# Side-chain changes in a nanobody designed against ribosomal RNA large subunit methyltransferase E

The nanobody covers a largely helical face of ribosomal RNA large subunit methyltransferase E, together with adjoining loops. This surface combines small alanines and larger nonpolar side chains with several acidic residues. All structures and binding effects described here come from computation, and none is measured.

Target sequence: MKRSKSSRRWLDEHVNDPFVKRAQKDGLRSRSSYKLIELNEKDKLIRPGMLVMDLGSAPGGWSQVAGGIVGEKGRVLATDILPMGGLDNVDFVQGDFTEDAVFQQILDMLDGRQPDLIVSDIAPNISGVAAADQAASMYLVELTLDMVRQVLKPGGNYVVKVFQGEGSDEFLKDVRSSFEKVVIRKPEASRPRSREVYLVAKGFKG

Starting nanobody sequence: QVQLQESGGGLVQAGGSLRLSCAASGSNFRYNRPGWYRQAPGKQREFVAISYFKHTVYAGSVKGRFTISRDNAKNTVYLQMNSLEPEDTAVYYCNVMPLTLRYWGQGTQVTVSA

Modelled complex:
């Protein structure tokens, strides 16, 4: 089957990506797992026994990493509209968490507890129209911050992927208004051409 | 099921103004991303404006002339179109996008005469 020039370039970059190859060798669900591993090493985000929420979790790369660290005495609560295979120490809710029924299911599973950490590596499907794609990405991160404000434990932490562009500076200011300290990280596992960065926000003011 | 009802189109002279409205039902509008697109005869549908939470985004061709706004209590999105030009002539569609779903209105005609 003949592939387009842009499709072939994407495939070549993905197939030859050392983090994709490493994830396959290490039994990890996604190269994105290494982004969380790097962030955790630098910022000390996840400890045994923690309750961690993973928003937009499928296929489970971040949940896999977090579940391994929090252990049997901790828990990861993961959610995505896409299905996700089971993982040790991870509870999964499939659905759109902006729907009242799904959000209530998440609250029921929290059972009055508040997450110590909320993480999200969520991204929209690309349409090819830059302004619309940037708006779609910023819409998704605003949804995760809304969840943070509803359920995150006071003093808890938040990690979110943000694509730099229109709206991202204002979003950063909004996050800083709710957290004691916010830093911007660019993991080595991020592709160099991507405008993605990660906000690491510590000390939720409640 | 989200249902969309557009209104406010019509004929206007160049330099004039129109205000489009789109009422949505069956959705939690606060968590939506309502927007406007347009399609001129023989052309592809193009992006005009999007609103999400407190933010607005515009196509370059309409910046400074068009303003998108919303009333979450009424589940309604608006497009205020000022300084209209003949090239703004098109059918204008609203859409709402809860998460990844896309719902479109039937469109309202805007015609700008020279």
């Amino acid at each position: 089957m003949k592939r387009s020039k842009s499709s072939r370039r994407w495939l070549d970059e993905h197939v030859n990506d050392p983090f994709v190859k490493r994830a396959q060798k290490d039994g990890l669900r996604s190269r994105s797992s290494y982004k969380l591993i790097e962030l955790n090493e630098k910022d000390k985000l996840i400890r045994p026994g923690m309750l961690v929420m993973d928003l937009g979790s499928a296929p489970g790369g971040w949940s896999q990493v977090a579940g391994g660290i929090v252990g049997e005495k901790g828990r990861v609560l993961a959610t995505d509209i896409l299905p996700m295979g089971g993982l040790d120490n991870v509870d999964f809710v499939q659905g759109d968490f902006t729907e009242d029924a799904v959000f209530q299911q998440i609250l029921d599973m929290l059972d009055g507890r508040q997450p110590d950490l909320i993480v999200s590596d969520i991204a929209p499907n690309i349409s090819g129209v830059a302004a619309a794609d940037q708006a779609a990405s910023m819409y998704l991160v605003e949804l995760t911050l809304d969840m943070v404000r509803q359920v995150l434990k006071p003093g808890g932490n938040y990690v979110v992927k943000v694509f730099q562009g229109e709206g991202s500076d204002e979003f950063l200011k909004d996050v800083r208004s709710s957290f004691e300290k916010v830093v911007i990280r660019k993991p080595e596992a991020s592709r160099p051409r991507s405008r993605e960065v990660y906000l690491v926000a510590k000390g939720f003011k409640g | 099921q989200v249902q969309l009802q557009e209104s406010g189109g019509g004929l206007v002279q160049a330099g004039g103004s129109l205000r489009l409205s789109c009422a949505a039902s069956g959705s939690n509008f606060r968590y939506n991303r309502p927007g406007w697109y347009r399609q001129a005869p023989g052309k592809q549908r193009e992006f005009v404006a999007i609103s999400y939470f407190k933010h607005t985004v515009y196509a370059g061709s309409v910046k400074g002339r068009f303003t998108i706004s919303r009333d979450n209590a009424k589940n309604t999105v608006y497009l205020q179109m000022n300084s209209l030009e003949p090239e703004d002539t098109a059918v204008y569609y609203c859409n709402v996008m809860p998460l990844t779903l896309r719902y479109w209105g039937q469109g309202t005609q805007v015609t700008v005469s020279a």

Numbering is sequential along each chain and follows no antibody scheme. Each step changes the nanobody and is compared with the parent sequence, the best design up to that point.

## Step 1: T56I

T56, in CDR2, has no lasting contact with the target. In this model, T56I appears to leave the nanobody worse at binding. The variant cannot be placed reliably on the target, and the contacts do not explain why. The parent sequence is kept.

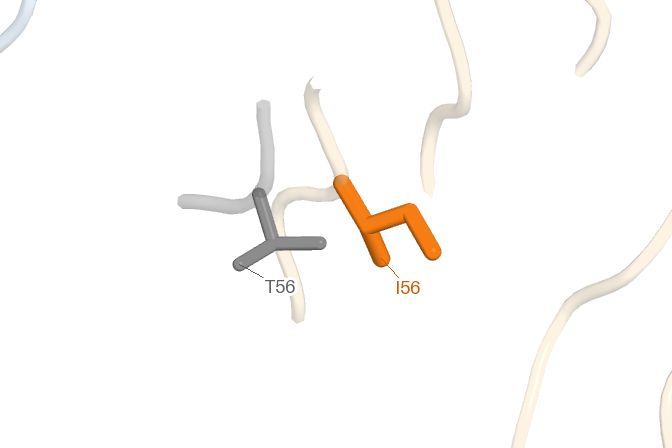
T56I, with the old side chain gray and the new one orange; target residues, blue in the close-ups, are too distant to appear here. Each close-up shows one of several predicted models, with close polar atoms joined by dashes; the discussion ignores those that don't recur across predictions.

## Step 2: Y52Q

Y52, in CDR2, rests against the target's A135, M138, Y139 and E142. The variant is predicted to bind more loosely than the parent sequence and is dropped. No dependable pose emerges. Glutamine probably cannot replace the broad, flat surface that the ring offers this helix.

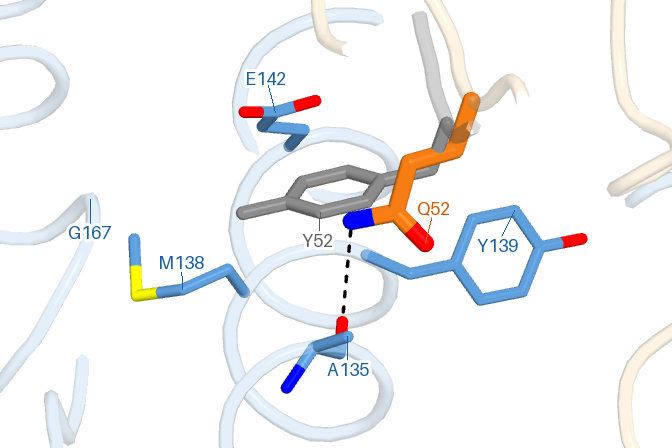
Y52Q beside target residues A135, M138, Y139 and E142.

## Step 3: N28Y, F53L and L99I

N28 (CDR1) grazes the target's D100, and F53 (CDR2) lies against E142 and L143. L99 (CDR3) contacts I81 and D96 and hydrogen-bonds through its backbone to Y139.

With these changes, interaction with the target is expected to be disfavored, so the parent sequence stays. The binding position becomes uncertain. Reshaping two nonpolar contacts may contribute, but no change is tested alone.

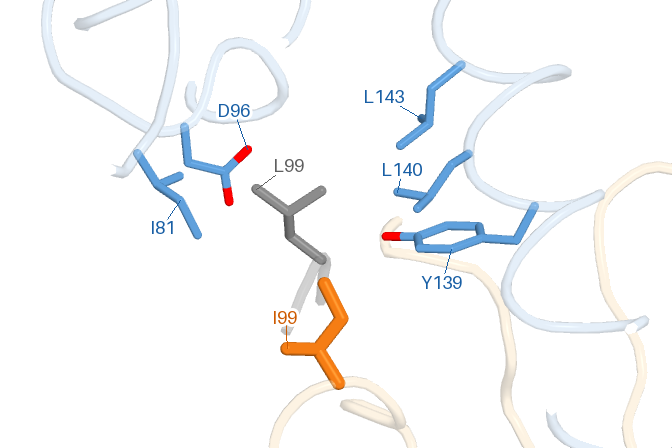
L99I near target residues I81, D96 and Y139, with the variant laid onto the parent's pose.

## Step 4: F53Q, K54N and M97A

F53 meets the target's E142 and L143. K54 (CDR2) lies at the edge of contact with E170 and D174, as does M97 (CDR3) with Y139.

This combination amounts to a predicted downgrade in binding and is discarded. The model settles on no reliable complex. Losing a ring, a positive charge or methionine's bulk could each matter.

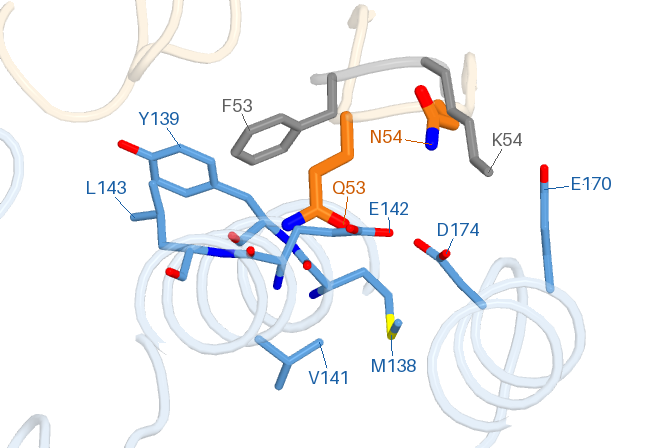
F53Q and K54N near target residues E142, L143, E170 and D174, with the variant laid onto the parent's pose.

## Step 5: N32L

N32, in CDR1, only brushes the target's Y139. The N32L variant seems, by prediction, to bind far more strongly, and it becomes the parent sequence.

Leucine makes similarly little contact, but its surroundings shift. The nanobody's S27 gains a hydrogen bond to the target's E99, and M97 settles against A136 and Y139, while R33 leaves A136. The benefit may be indirect, with leucine shaping the loops that do the binding.

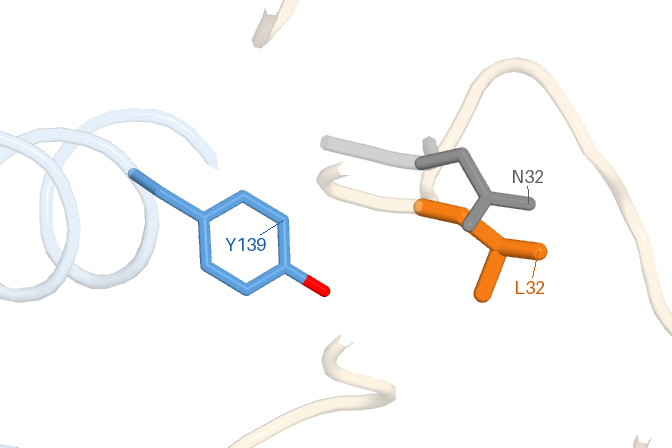
N32L beside the target's Y139.

## Step 6: L32Q, K54Q and L101H

L32 skims the target's Y139, K54 now forms a salt bridge with E170, and L101 (CDR3) leans on I81. In this model, the three changes appear to weaken binding, and they are not retained.

Q32 still skims Y139, but Q54 and H101 hold no steady contact. The nanobody's S27 and M97 lose hydrogen bonds, although R33, F53 and L99 gain packing. Losing the salt bridge or either leucine is a plausible cause.

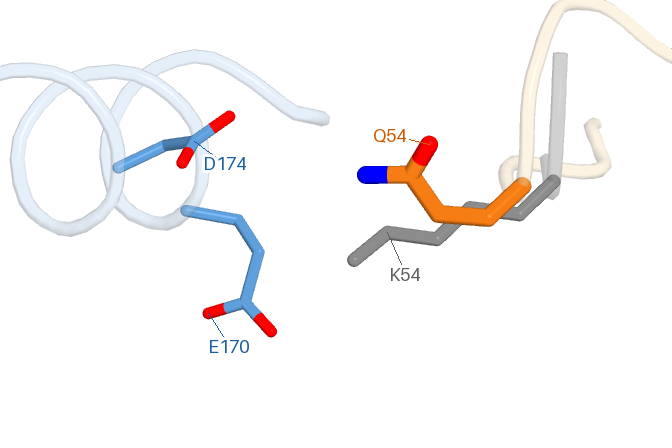
K54Q with target residues E170 and D174.

## Step 7: R102K

R102, in CDR3, makes marginal contact with the target's N125 and A136. The computed binding of R102K is far looser, and the parent sequence stands.

Lysine has no persistent partner. The nanobody's S27 and M97 lose their hydrogen bonds to E99 and Y139, and M97 leaves A136, while F53 gains contact with Y139. Since the charge is preserved, a loop shift may be responsible, but the contacts do not account well for so large an effect.

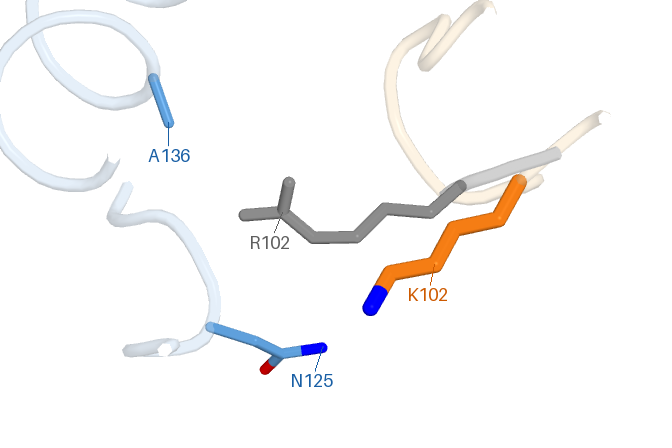
R102K near target residues N125 and A136.

## Step 8: Y31L, R33L and R102E

Y31 (CDR1) lies against the target's T98, L143 and D146, hydrogen-bonding to D146 and, through its backbone, to Y139. R33 (CDR1) rests on Y139, and R102 grazes N125 and A136.

Under this variant, interaction with the target is predicted to be favored, and all three changes pass into the parent sequence.

L31 gives up D146 but keeps the other contacts, L33 covers both A136 and Y139, and E102 has no steady partner. The nanobody's N28 gains a hydrogen bond to D100 and F53 extends to Y139 and D146, while S27 loses its bond and M97 its packing. Leucines may suit this largely nonpolar patch, though no single change can be credited. Position 102 evidently need not be positive in this setting.

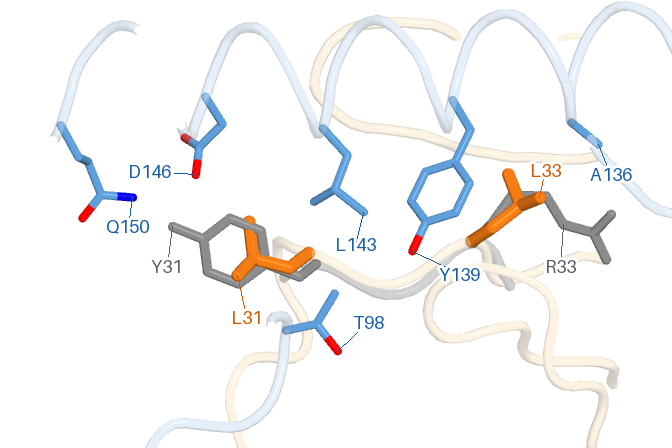
Y31L and R33L with target residues T98, A136, Y139, L143 and D146.

## Step 9: H55R

H55, in CDR2, hydrogen-bonds to the target's E142. H55R is best read as a downgrade in predicted binding and is left behind.

Arginine forms salt bridges with E142 and D174 and lies along E170, but the neighboring F53 loses contact with D146. Exposed salt bridges may repay too little for restraining a long side chain and disturbing nearby packing.

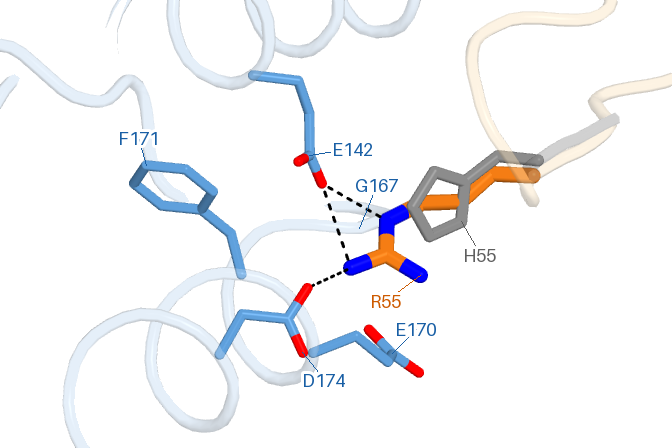
H55R among target residues E142, E170 and D174.

## Step 10: M97Q

M97 now engages the target through a backbone hydrogen bond to Y139. It seems from the prediction that M97Q binds more strongly, so it joins the parent sequence.

Glutamine keeps the same bond, and the contacts do not explain the gain. A polar side chain of similar length may suit a position that no longer packs against the target.

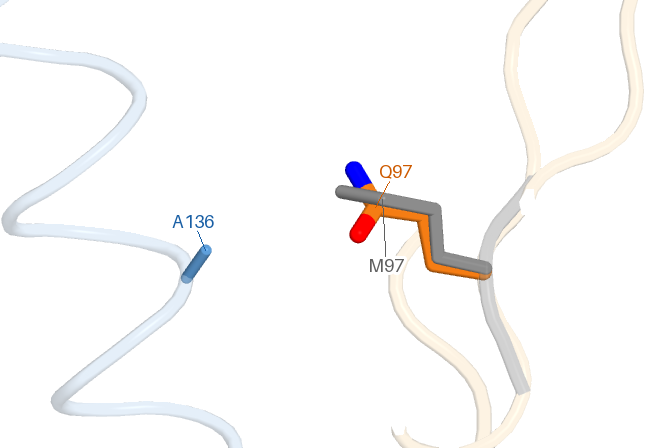
M97Q near the target's A136.

## Step 11: S27N, Y52M and L101F

S27 (CDR1) lightly touches the target's D100, Y52 spans A135, M138, Y139 and E142, and L101 contacts I81. In this model, the variant appears far worse at binding and is rejected.

Its placement is unreliable. Removal of the Y52 ring is a reasonable suspect, given step 2, but the other changes may contribute.

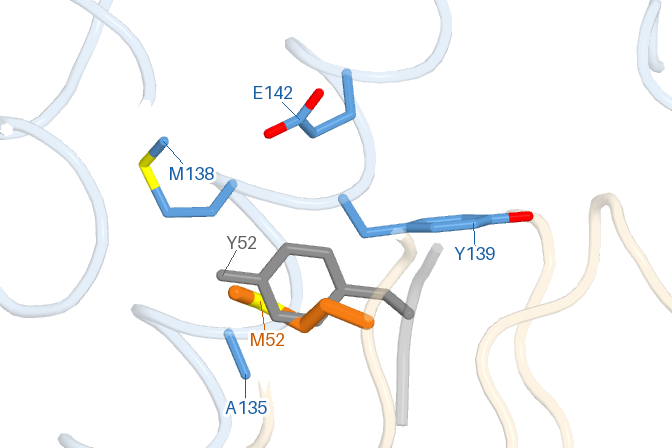
Y52M with target residues A135, M138, Y139 and E142.

## Step 12: L32N

L32 has only glancing contact with the target's T98 and Y139. Restoring asparagine is predicted to loosen binding, so leucine stays.

N32 still grazes Y139, and the nanobody's L99 gains contact with I81. However, N28 loses its hydrogen bonds to D100 and the T98 backbone, and R30 loses its salt bridge with D146. As in step 5, leucine seems to act by positioning its neighbors.

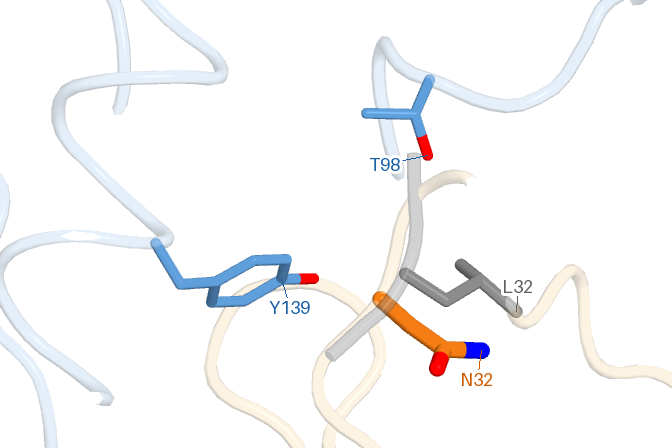
L32N near target residues T98 and Y139.

## Step 13: L101A

L101 sits against the target's I81. With L101A, the interaction is expected to be strongly disfavored, and the parent sequence is retained.

Alanine makes no lasting contact, and CDR3 rearranges. L99 trades its backbone hydrogen bond to Y139 for one to D96, and T100 loses both N125 and L140. Leucine against isoleucine probably anchors the loop.

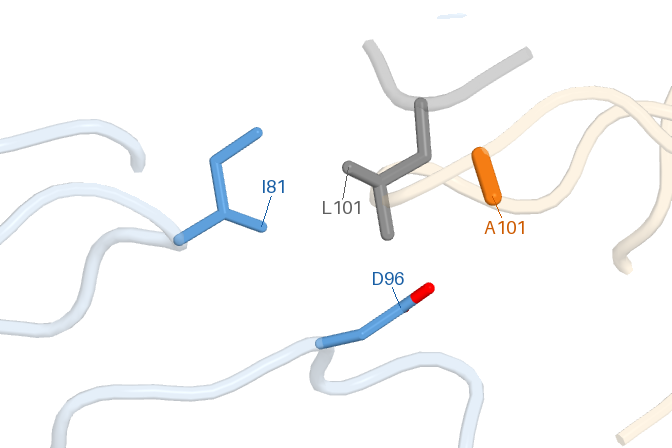
L101A with target residues I81 and D96.

## Step 14: T100F

T100, in CDR3, touches the target's L140 and hydrogen-bonds through its backbone to N125. T100F counts as a predicted downgrade and is not kept.

The ring reaches I81, I122 and L140, but the hydrogen bond is absent. The nanobody's L99 also loses L143, and L101 loses I81. A rigid ring may displace its neighbors from useful contacts.

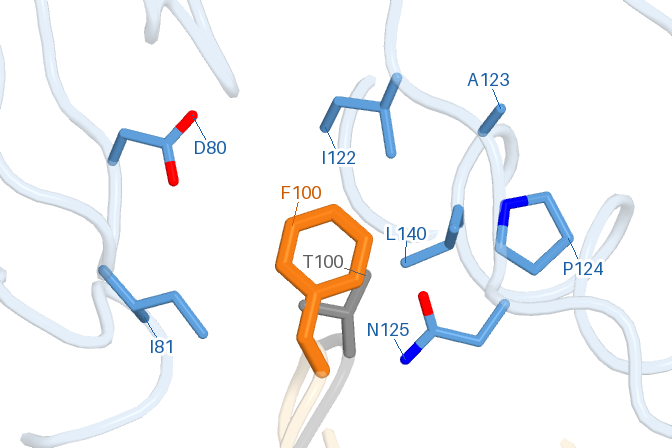
T100F among target residues I81, I122, N125 and L140.

## Step 15: L33W

L33 covers the target's A136 and Y139. The L33W variant seems to bind far less strongly in the model, so the parent sequence is unchanged.

Tryptophan adds contact with A135, but the nanobody's I50 (CDR2) loses A132 and A135, and the framework residue F47 loses A132. Despite some new contacts elsewhere, the bulky ring probably props the nanobody away from this alanine-rich stretch.

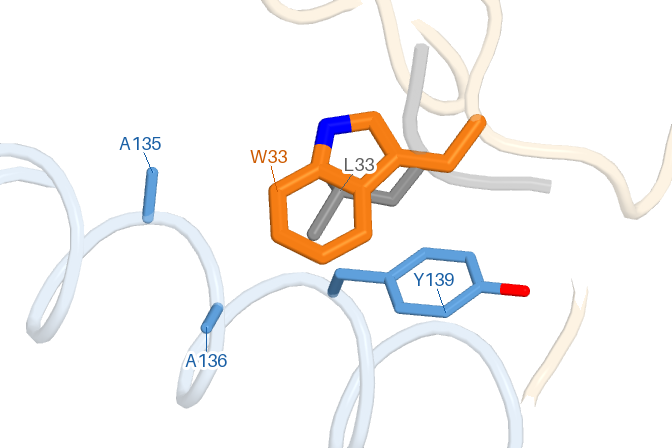
L33W against target residues A135, A136 and Y139.

## Step 16: L99F

L99 now contacts the target's D96, F97 and L143, with its backbone bonded to Y139. In this model, L99F appears to leave binding about the same, and it is not adopted.

Phenylalanine keeps the bond and F97, exchanging D96 and L143 for I81, I122 and L140. The site seems roomy enough to accept either side chain.

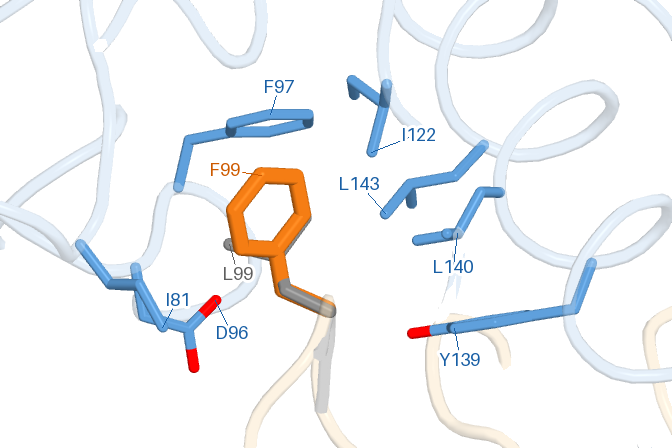
L99F among target residues I81, F97, I122, L140 and L143.

## Step 17: T100R

T100 contacts the target's L140 and bonds through its backbone to N125. The modelled binding of T100R is on par with the parent sequence, which is kept.

Arginine preserves both contacts, lies along I122 and P124, forms a salt bridge with D80 and hydrogen-bonds to the A123 backbone. The cost of ordering and partly burying a charged side chain may cancel these gains.

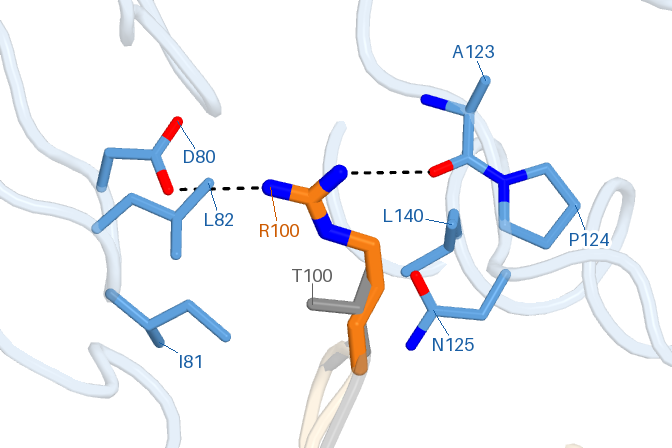
T100R with target residues D80, A123, P124, N125 and L140.

## The final design and what the target favors

The best design is that of step 10, carrying Y31L, N32L, R33L, M97Q and R102E. It is predicted to bind far better than the starting nanobody, with a confidently modelled interface.

Final sequence: QVQLQESGGGLVQAGGSLRLSCAASGSNFRLLLPGWYRQAPGKQREFVAISYFKHTVYAGSVKGRFTISRDNAKNTVYLQMNSLEPEDTAVYYCNVQPLTLEYWGQGTQVTVSA

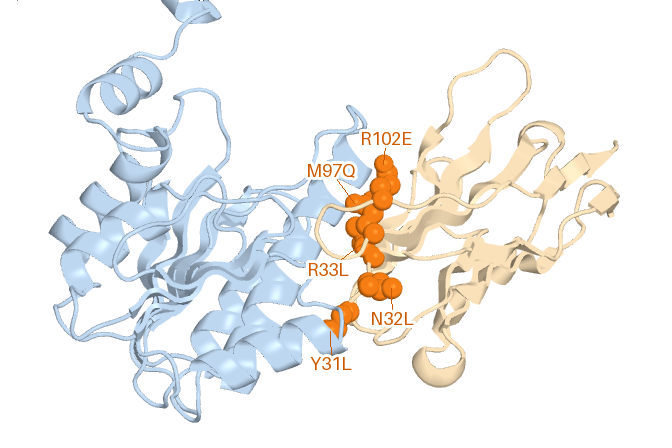
The final complex, with the target pale blue, the nanobody pale orange and side chains that differ from the start as orange spheres.

The predictions favor close, mostly nonpolar coverage around the target's Y139, which hydrogen-bonds to the nanobody backbone at 31, 97 and 99. On the nanobody, they favor an aromatic ring at 52, leucine at 101 against the target's I81, leucine or phenylalanine at 99, and, with little direct contact, leucine at 32. Glutamine is preferred to methionine at 97. Leucines at 31 and 33 are supported only as a set with E102.

The nanobody's F47, I50 and V57 cover the target's alanine-rich stretch, and F53 lies across Y139, E142, L143 and D146. Its N28, R30, K54 and H55 pair with the target's acidic D100, D146, D174 and E142, respectively. Of these residues, only H55 is tested alone.

The predictions argue against bulky rings at nanobody positions 33 and 100, shortening 101, isoleucine at 56 and lysine at 102. Extra salt bridges from 55 or 100 bring no computed gain, and a new contact appears to be of little value when it costs its neighbors theirs.